# Fitting an antibody to an acidic face of acyl carrier protein

This site on acyl carrier protein is crowded with aspartates and glutamates, interspersed with lysines and a short uncharged stretch of loop. Such a surface is well hydrated, so a binder has to compensate for the water it displaces. The structures and binding effects described here all come from computation, not measurement.

Target sequence: MASVEEKVKQIIVEQLGVDEGEVTPNASFVDDLGADSLDTVELVMAFEEAFEIEIPDEDAEKIRTVKDAVDYITAHAKGGK

Starting antibody Fv: VH: QVQLQESGPGLVKPSETLSLTCTVSGFPVGSNTWHWVRQAPGKGLEWLGVIYKTGRTYYNTPFTSRLTISVDTSKNQFSLKLSSVTAADTAVYYCAREDDGPFDHWGQGTLVTVSS VL: EIVLTQSPDFQSVTPKEKVTITCRASQSIDSYLHWYQQKPDQSPKLLIKHASTLASGIPSRFSGSGSGTDFTLTINSLEAEDAATYYCQQSFSILRTFGQGTKLEIK

Modelled complex:
Amino acid sequence: MASVEEKVKQIIVEQLGVDEGEVTPNASFVDDLGADSLDTVELVMAFEEAFEIEIPDEDAEKIRTVKDAVDYITAHAKGGK
Amino acid sequence: QVQLQESGPGLVKPSETLSLTCTVSGFPVGSNTWHWVRQAPGKGLEWLGVIYKTGRTYYNTPFTSRLTISVDTSKNQFSLKLSSVTAADTAVYYCAREDDGPFDHWGQGTLVTVSS
Amino acid sequence: EIVLTQSPDFQSVTPKEKVTITCRASQSIDSYLHWYQQKPDQSPKLLIKHASTLASGIPSRFSGSGSGTDFTLTINSLEAEDAATYYCQQSFSILRTFGQGTKLEIK
């Protein structure tokens, strides 16, 4: 079973076209991984779909790094199967 | 086994460009993540930058305007160019391979002296 | 920038003693902390990866511990060949940083 961290990393790799090694915990989607505004919207939507959660706009604005995403999803995802 | 070997001029004049090459054997350069690190005489290790398999590069903040790292897959090499050098750039330069965070293989290092 | 501060800067030690070196990060880096040994006129050599995992070929007298901001490298029963400078390095950020180094000398 893939951990939250592993699934988040894979989604980022697929959505942003980066190498998995670039996806360090402190990597900023915009500043480090080259995401533009469309990319960030699509990334949030991909997280919502993959983890079956809703991320309100005010929370999405706070998700700026890989670790932010992992921490948010870990705190808000229902127990995995 | 993976081996890394730095090569390039040992002496560079101020204001010129320092150019080094790391030759990689035992592993495709395009399938790995590569770093440059330097060490001024008597000083600690200073990280310079990285190039990933995607070709994306990231540079330590003081070097963003002067540093270029690139890959030549046909020669199985990666390279460093540092422009506008001064005496402060005198150091031993190392190339290194990253394995999921740490640098598990290092070249032998090459001393570059910046002097008139 | 994630600053790594090592302690002590220098330590003179007797063979067979237990040696402890610390590395403190300016922010939590979880376990993304690695240790290297550098002997005079040699390249750095990886000792410990991810805070506590011994690298391949490294003697078991070396160990690492810690997470978050405080990390320790321990050498149980120091050997004369362990005289070297030791560095910590974080990979929590794409922009890597090293500690300033801890030099061990034999008394």
């Amino acid at each position: 079973m893939a951990s939250v961290e592993e699934k988040v990393k894979q989604i980022i790799v697929e959505q942003l076209g980066v190498d998995e090694g670039e996806v360090t915990p402190n990597a900023s989607f915009v500043d480090d991984l080259g995401a533009d505004s469309l990319d960030t919207v699509e990334l949030v939507m991909a997280f919502e779909e993959a983890f079956e959660i809703e991320i309100p706009d005010e929370d999405a604005e706070k998700i700026r790094t890989v670790k932010d995403a992992v921490d948010y999803i870990t705190a808000h995802a229902k127990g995995g199967k | 086994q993976v081996q890394l070997q730095e090569s390039g001029p040992g002496l560079v004049k101020p204001s010129e460009t320092l150019s080094l090459t790391c030759t990689v054997s035992g592993f495709p350069v395009g399938s790995n993540t590569w770093h440059w690190v330097r060490q001024a005489p008597g000083k600690g290790l200073e990280w310079l930058g990285v190039i990933y398999k995607t070709g994306r590069t990231y540079y330590n903040t003081p070097f963003t305007s002067r540093l270029t790292i690139s890959v030549d897959t046909s020669k199985n090499q990666f390279s460093l160019k540092l422009s506008s050098v001064t005496a402060a750039d005198t150091a031993v330069y190392y190339c290194a391979r990253e394995d999921d965070g740490p640098f598990d293989h290092w070249g032998q290092g090459t001393l570059v002296t910046v002097s008139s | 920038e994630i600053v790594l501060t090592q302690s002590p800067d220098f330590q003179s030690v007797t063979p067979k003693e237990k040696v402890t070196i610390t590395c403190r990060a300016s922010q939590s880096i979880d376990s993304y902390l690695h240790w290297y040994q550098q002997k005079p006129d040699q390249s750095p050599k990886l000792l410990i990866k991810h805070a506590s995992t011994l690298a391949s070929g490294i003697p078991s007298r070396f160990s690492g511990s810690g997470s978050g901001t405080d990390f320790t490298l321990t050498i149980n029963s120091l050997e004369a060949e362990d005289a070297a400078t030791y560095y910590c390095q974080q990979s929590f950020s794409i922009l890597r940083t090293f500690g300033q180094g801890t030099k061990l000398e034999i008394k």

Numbering is sequential along each chain and follows no antibody scheme. Initially, heavy CDR-H2 covers target D19, E22 and D32, while light CDR-L3 lies along target T24 to A27. Each candidate is built on the reference, the best design so far, and compared with it.

## Candidate 1

Change: heavy K53R with light I94Q. Predicted effect on the binder's hold on the target: looser.

Heavy R53 adds a salt bridge to target D19, and heavy D100 gains one to target K9. However, light Q94 loses the isoleucine's contacts with target A27 and D32 and its backbone hydrogen bond to T24. Heavy Y58 also loses its hydrogen bonds to target E22 and D32. The losses apparently outweigh the gains, and the starting design remains the reference.

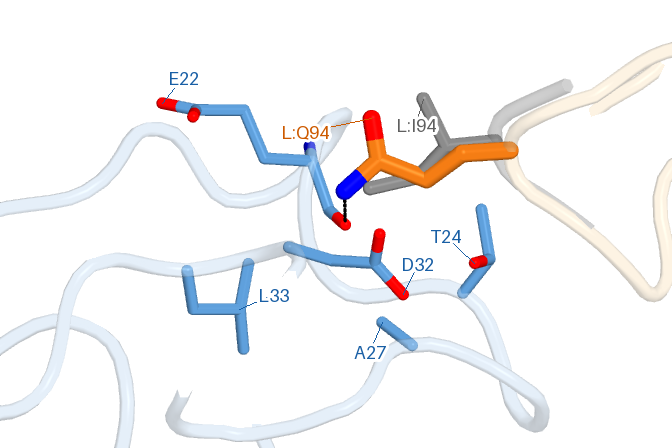
Light I94Q near target E22, T24, A27 and D32, with the old side chain gray, the new one orange and target residues blue. In every panel, a dashed line is a polar contact in that particular model; the text counts only contacts that most of the models share.

## Candidate 2

Incorporating heavy T33I and T54K is predicted to boost affinity.

Heavy K54 trades the threonine's hydrogen bond to target E22 for bonds to the backbone of G17 and V18, and heavy K53 gains a backbone hydrogen bond to target D19. Heavy position 33, in CDR-H1, only grazes the target before and after. Better anchoring of CDR-H2 is a plausible explanation, though neither mutation is tested alone. Both enter the reference.

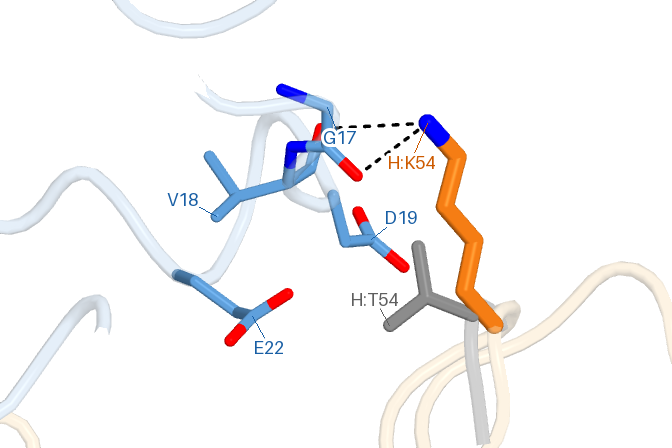
Heavy T54K beside target G17, V18, D19 and E22.

## Candidate 3

Put simply, light Q27N, S93Q and I94R make the modelled binder stick far less tightly.

Light Q27 and S93 are peripheral in the reference, whereas I94 rests against target T24, A27 and D32. Arginine may fit that spot poorly, but the variant cannot be placed reliably enough to check. The reference stands.

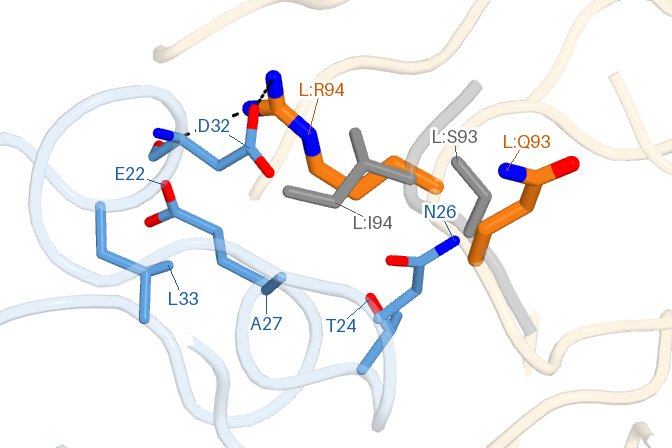
Light I94R and S93Q near target E22, T24, N26, A27 and D32.

## Candidate 4

Change: light S91A, F92Y and I94D. Computed effect on the hold: looser.

Light position 91 stays marginal. Light Y92 keeps the phenylalanine's contacts with target P25 and N26 but loses K67. Light D94 gives up target A27 and D32 and sits against E22, where like charges probably repel. Heavy Y58 loses its contact with target E22 too. None of these mutations is kept.

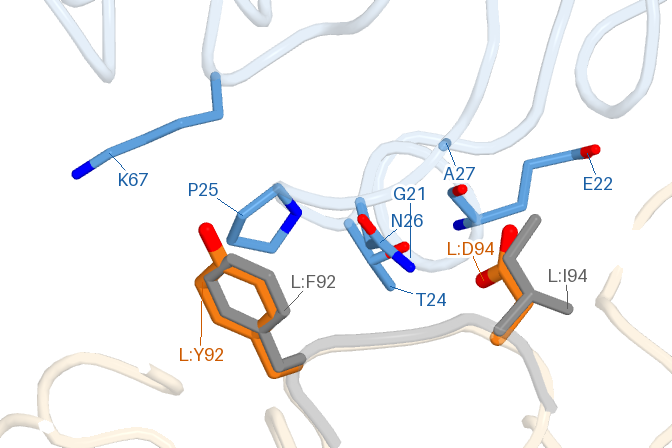
Light I94D and F92Y with target E22, T24, P25, N26 and K67.

## Candidate 5

Incorporating heavy R56Y and Y58F with light S93N is expected to reduce affinity sharply.

In the reference, heavy R56 forms a salt bridge with target E22, and heavy Y58 hydrogen bonds to the same residue. Removing both the charge and the hydroxyl could leave that carboxylate poorly compensated, although there is no dependable structure to confirm it. The reference is unchanged.

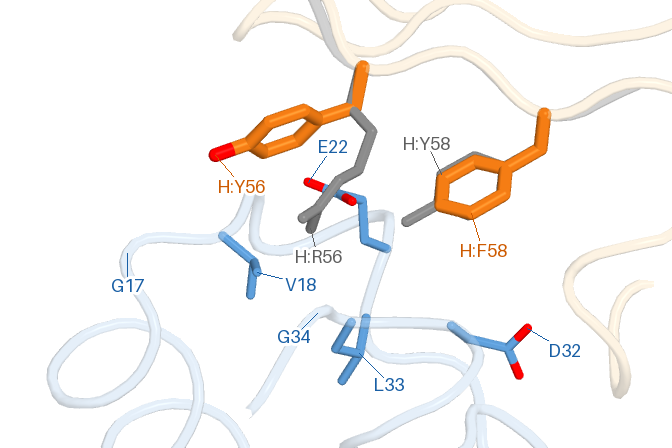
Heavy R56Y and Y58F, overlaid on the reference pose, near target E22, D32 and L33.

## Candidate 6

Put simply, light I94Q alone is predicted to make this binder stick less tightly.

The glutamine still lies against target T24, A27 and D32, but exchanges the backbone hydrogen bond to T24 for a bond to the backbone of E22. Heavy Y58 again loses its hydrogen bonds to target E22 and D32, which suggests that light 94 and heavy 58 influence each other. The reference keeps its isoleucine.

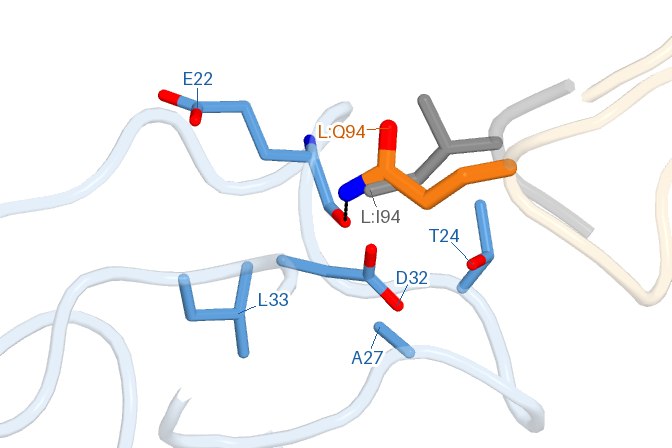
Light I94Q among target E22, T24, A27, D32 and L33.

## Candidate 7

Change: light S91F and I94H. Expected effect on the grip: looser.

Despite its size, light F91 stays at the fringe of target T24 and P25. Light H94 only brushes target T24 and D32, where isoleucine makes close contact. Heavy Y58 loses its hydrogen bond to target E22, and heavy K54 shifts from target V18 to D19. Added bulk seems to buy little here, and the candidate is dropped.

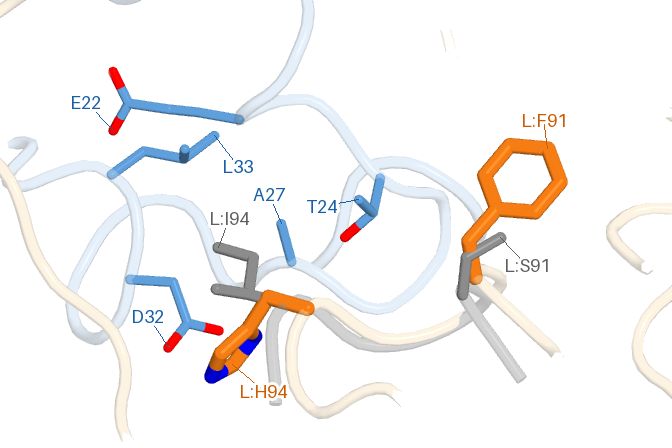
Light I94H and S91F near target E22, T24, A27 and D32.

## Candidate 8

Incorporating heavy I33P and R56W with light D30N greatly reduces predicted affinity.

These mutations remove the charges behind the salt bridges from heavy R56 to target E22 and from light D30 to target K67. Proline may also distort CDR-H1. The variant's placement is uncertain and these possible causes cannot be separated. Nothing carries forward.

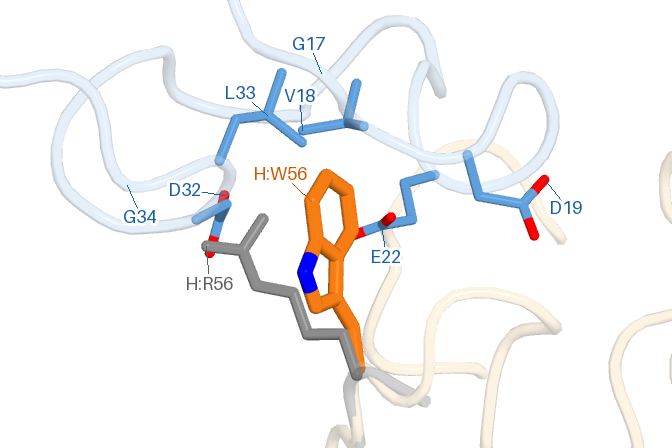
Heavy R56W, superimposed on the reference pose, near target V18, D19, E22 and L33.

## Candidate 9

Put simply, heavy R56K with light S91R makes computed binding much weaker.

Lysine preserves the charge facing target E22, but lacks arginine's flat guanidinium group and its spread of hydrogen bond donors. Alternatively, light R91 may crowd target T24 and P25, which serine only skirts. No trustworthy pose distinguishes these explanations, and the reference stays.

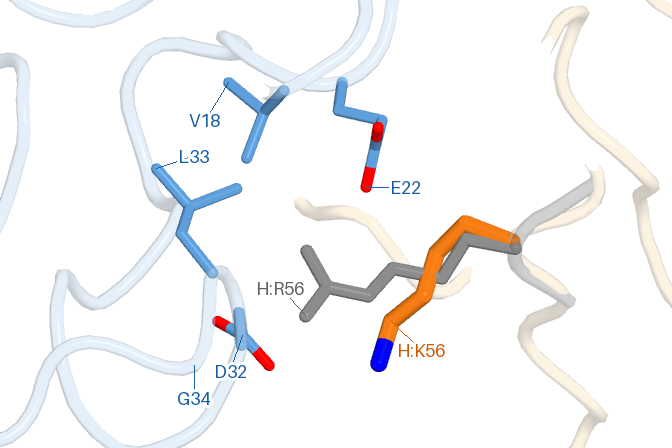
Heavy R56K, placed in the reference pose, near target V18, E22, D32 and L33.

## Candidate 10

Change: light F92E. Predicted effect on the hold: far looser.

Light F92 lies against target P25, N26 and K67, and its backbone hydrogen bonds to that of N26. Glutamate might look like a partner for the lysine, yet this single mutation leaves no convincing bound arrangement. The patch probably needs a broad nonpolar side chain against the proline ring and the lysine's carbon chain. Phenylalanine is retained.

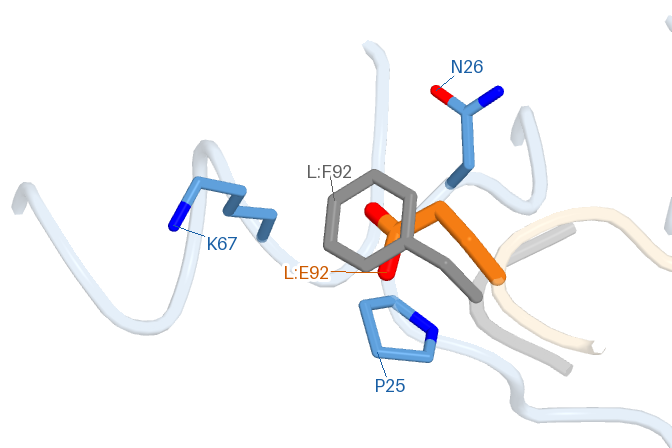
Light F92E beside target P25, N26 and K67.

## Candidate 11

Incorporating heavy Y58H and light F92Y is predicted to reduce affinity.

The shorter heavy H58 keeps its contacts with target D32 but no longer reaches E22. Light Y92 again loses target K67, and light I94 loses its backbone hydrogen bond to target T24. Either mutation could be responsible, and neither is adopted.

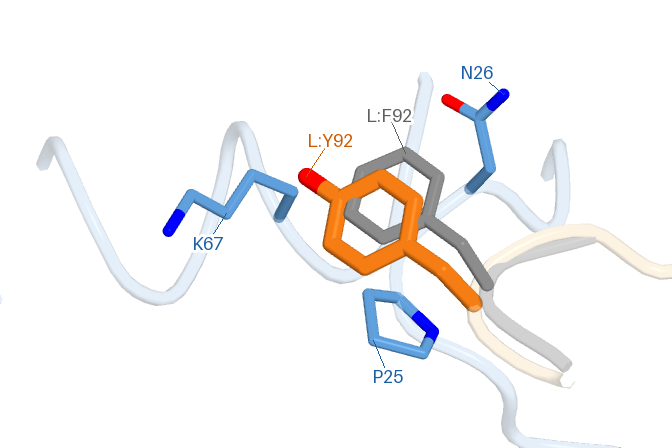
Light F92Y beside target P25, N26 and K67.

## Candidate 12

Put simply, heavy K53R makes the modelled binder stick far more tightly.

Arginine preserves the lysine's close contact and backbone hydrogen bond with target D19, and adds a salt bridge to it. Since the charge is unchanged, reach and geometry are the likely reasons. In hindsight, light I94Q probably masks this benefit in candidate 1, although the backgrounds differ. Heavy R53 joins the reference.

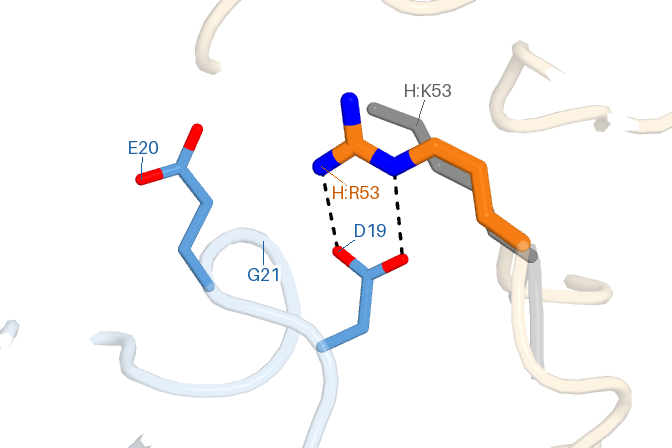
Heavy K53R next to target D19, E20 and G21.

## Candidate 13

Change: heavy K54T and Y58R with light I94Q. Computed effect on the hold: tighter.

Heavy R58 replaces the tyrosine's hydrogen bonds with a salt bridge to target D32. Light Q94 loses contact with target A27 and D32, but bonds to the backbone of E22 while keeping its own backbone bond to T24. Heavy 54, threonine once more, moves from target G17 and V18 to D19, and heavy R56 loses its bond to the target L33 backbone.

Glutamine may be acceptable now because there is no heavy Y58 to disturb, though no single mutation can claim the gain. All three enter the reference.

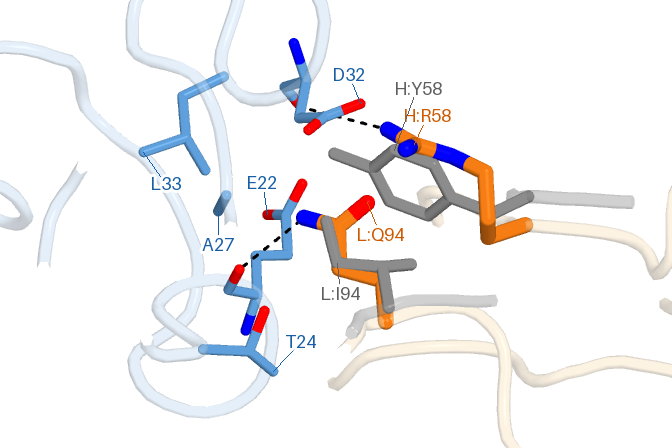
Light I94Q and heavy Y58R around target E22, T24, A27 and D32.

## Candidate 14

Incorporating light F92M is expected to reduce affinity.

Methionine meets the same target residues, P25, N26 and K67, and keeps the backbone hydrogen bond, so the contacts do not explain the loss. A flexible chain may simply cost more to immobilize than a ring. The reference keeps light F92.

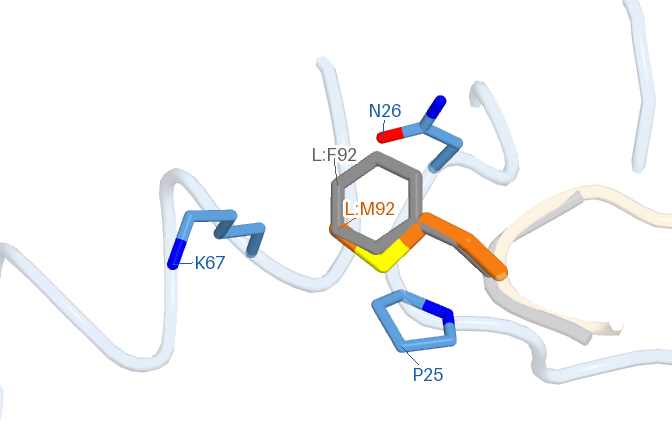
Light F92M against target P25, N26 and K67.

## Candidate 15

Put simply, heavy R56H with light S91Q and S93L leaves predicted binding much weaker.

Histidine is shorter than arginine and mostly neutral, so it is unlikely to sustain the salt bridge to target E22. The light mutations also enlarge small residues bordering target T24 to N26. Without a reliable pose, either explanation remains tentative. The reference holds.

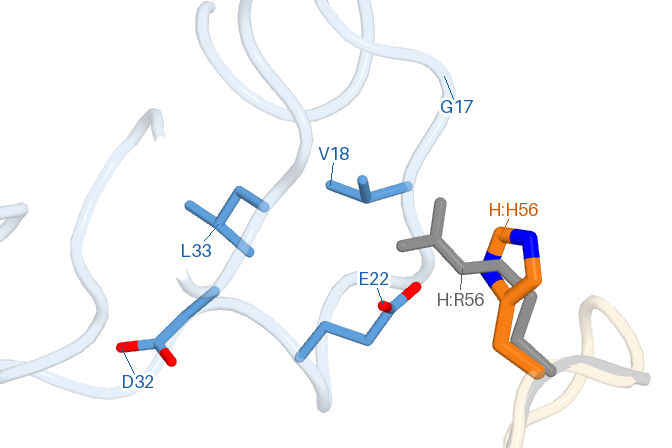
Heavy R56H, overlaid on the reference pose, near target V18, E22, D32 and L33.

## Candidate 16

Change: heavy R58K and light Y32R. Modelled effect on the grip: far looser.

In the reference, heavy R58 pairs with target D32, while light Y32, in CDR-L1, hydrogen bonds to target E5 and leans against P25. Losing the ring or altering the salt bridge could each be costly, but the new contacts cannot be established. Both mutations are discarded.

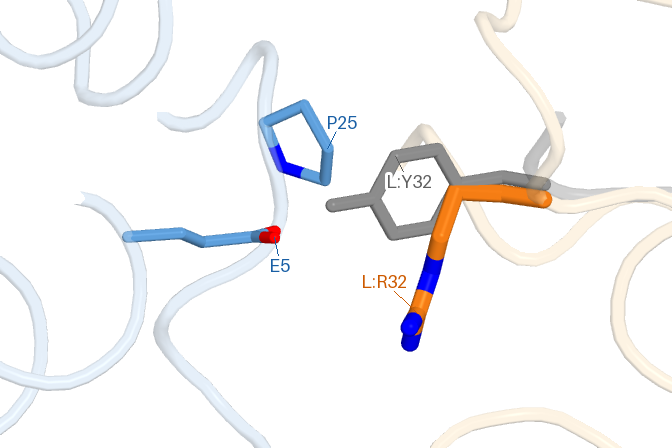
Light Y32R, superimposed on the reference pose, beside target E5 and P25.

## The resulting design and what the target wants

Candidate 13 is the best design overall, with far stronger predicted binding than the start and a confidently modelled interface. Its net mutations are heavy T33I, K53R and Y58R and light I94Q.

Final sequence: VH: QVQLQESGPGLVKPSETLSLTCTVSGFPVGSNIWHWVRQAPGKGLEWLGVIYRTGRTRYNTPFTSRLTISVDTSKNQFSLKLSSVTAADTAVYYCAREDDGPFDHWGQGTLVTVSS VL: EIVLTQSPDFQSVTPKEKVTITCRASQSIDSYLHWYQQKPDQSPKLLIKHASTLASGIPSRFSGSGSGTDFTLTINSLEAEDAATYYCQQSFSQLRTFGQGTKLEIK

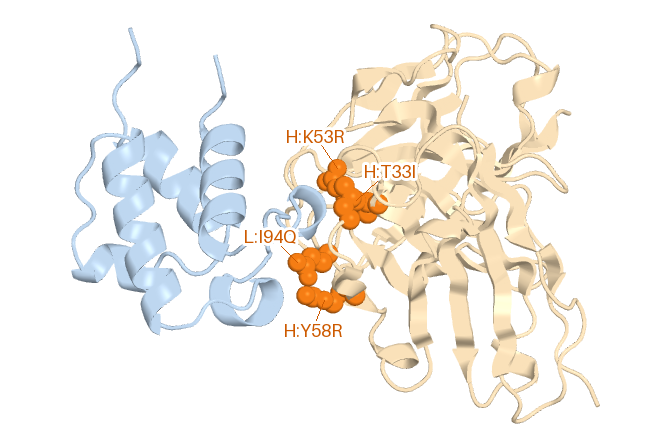
The whole final complex, with the target pale blue, the binder pale orange and side chains that differ from the start as orange spheres.

The predictions favor arginines at heavy 53, 56 and 58, paired with target D19, E22 and D32 respectively. The evidence is cleanest for heavy R53. Every candidate replacing heavy R56 fares far worse, though each carries other mutations. Heavy I33, Y52 and T54 supply close contact around target D19, while heavy D100 and light D30 offer carboxylates to target K9 and K67.

Around target P25, the predictions favor aromatic rings: phenylalanine at light 92 and, less certainly, tyrosine at light 32. Light 94 appears to depend on context, with isoleucine favored alongside heavy Y58 and glutamine working alongside heavy R58.

They argue against glutamate or methionine at light 92, and against assuming that lysine can stand in for arginine. Aspartate at light 94 and larger residues at light 91 and 93 also look best avoided, although these appear only in combinations.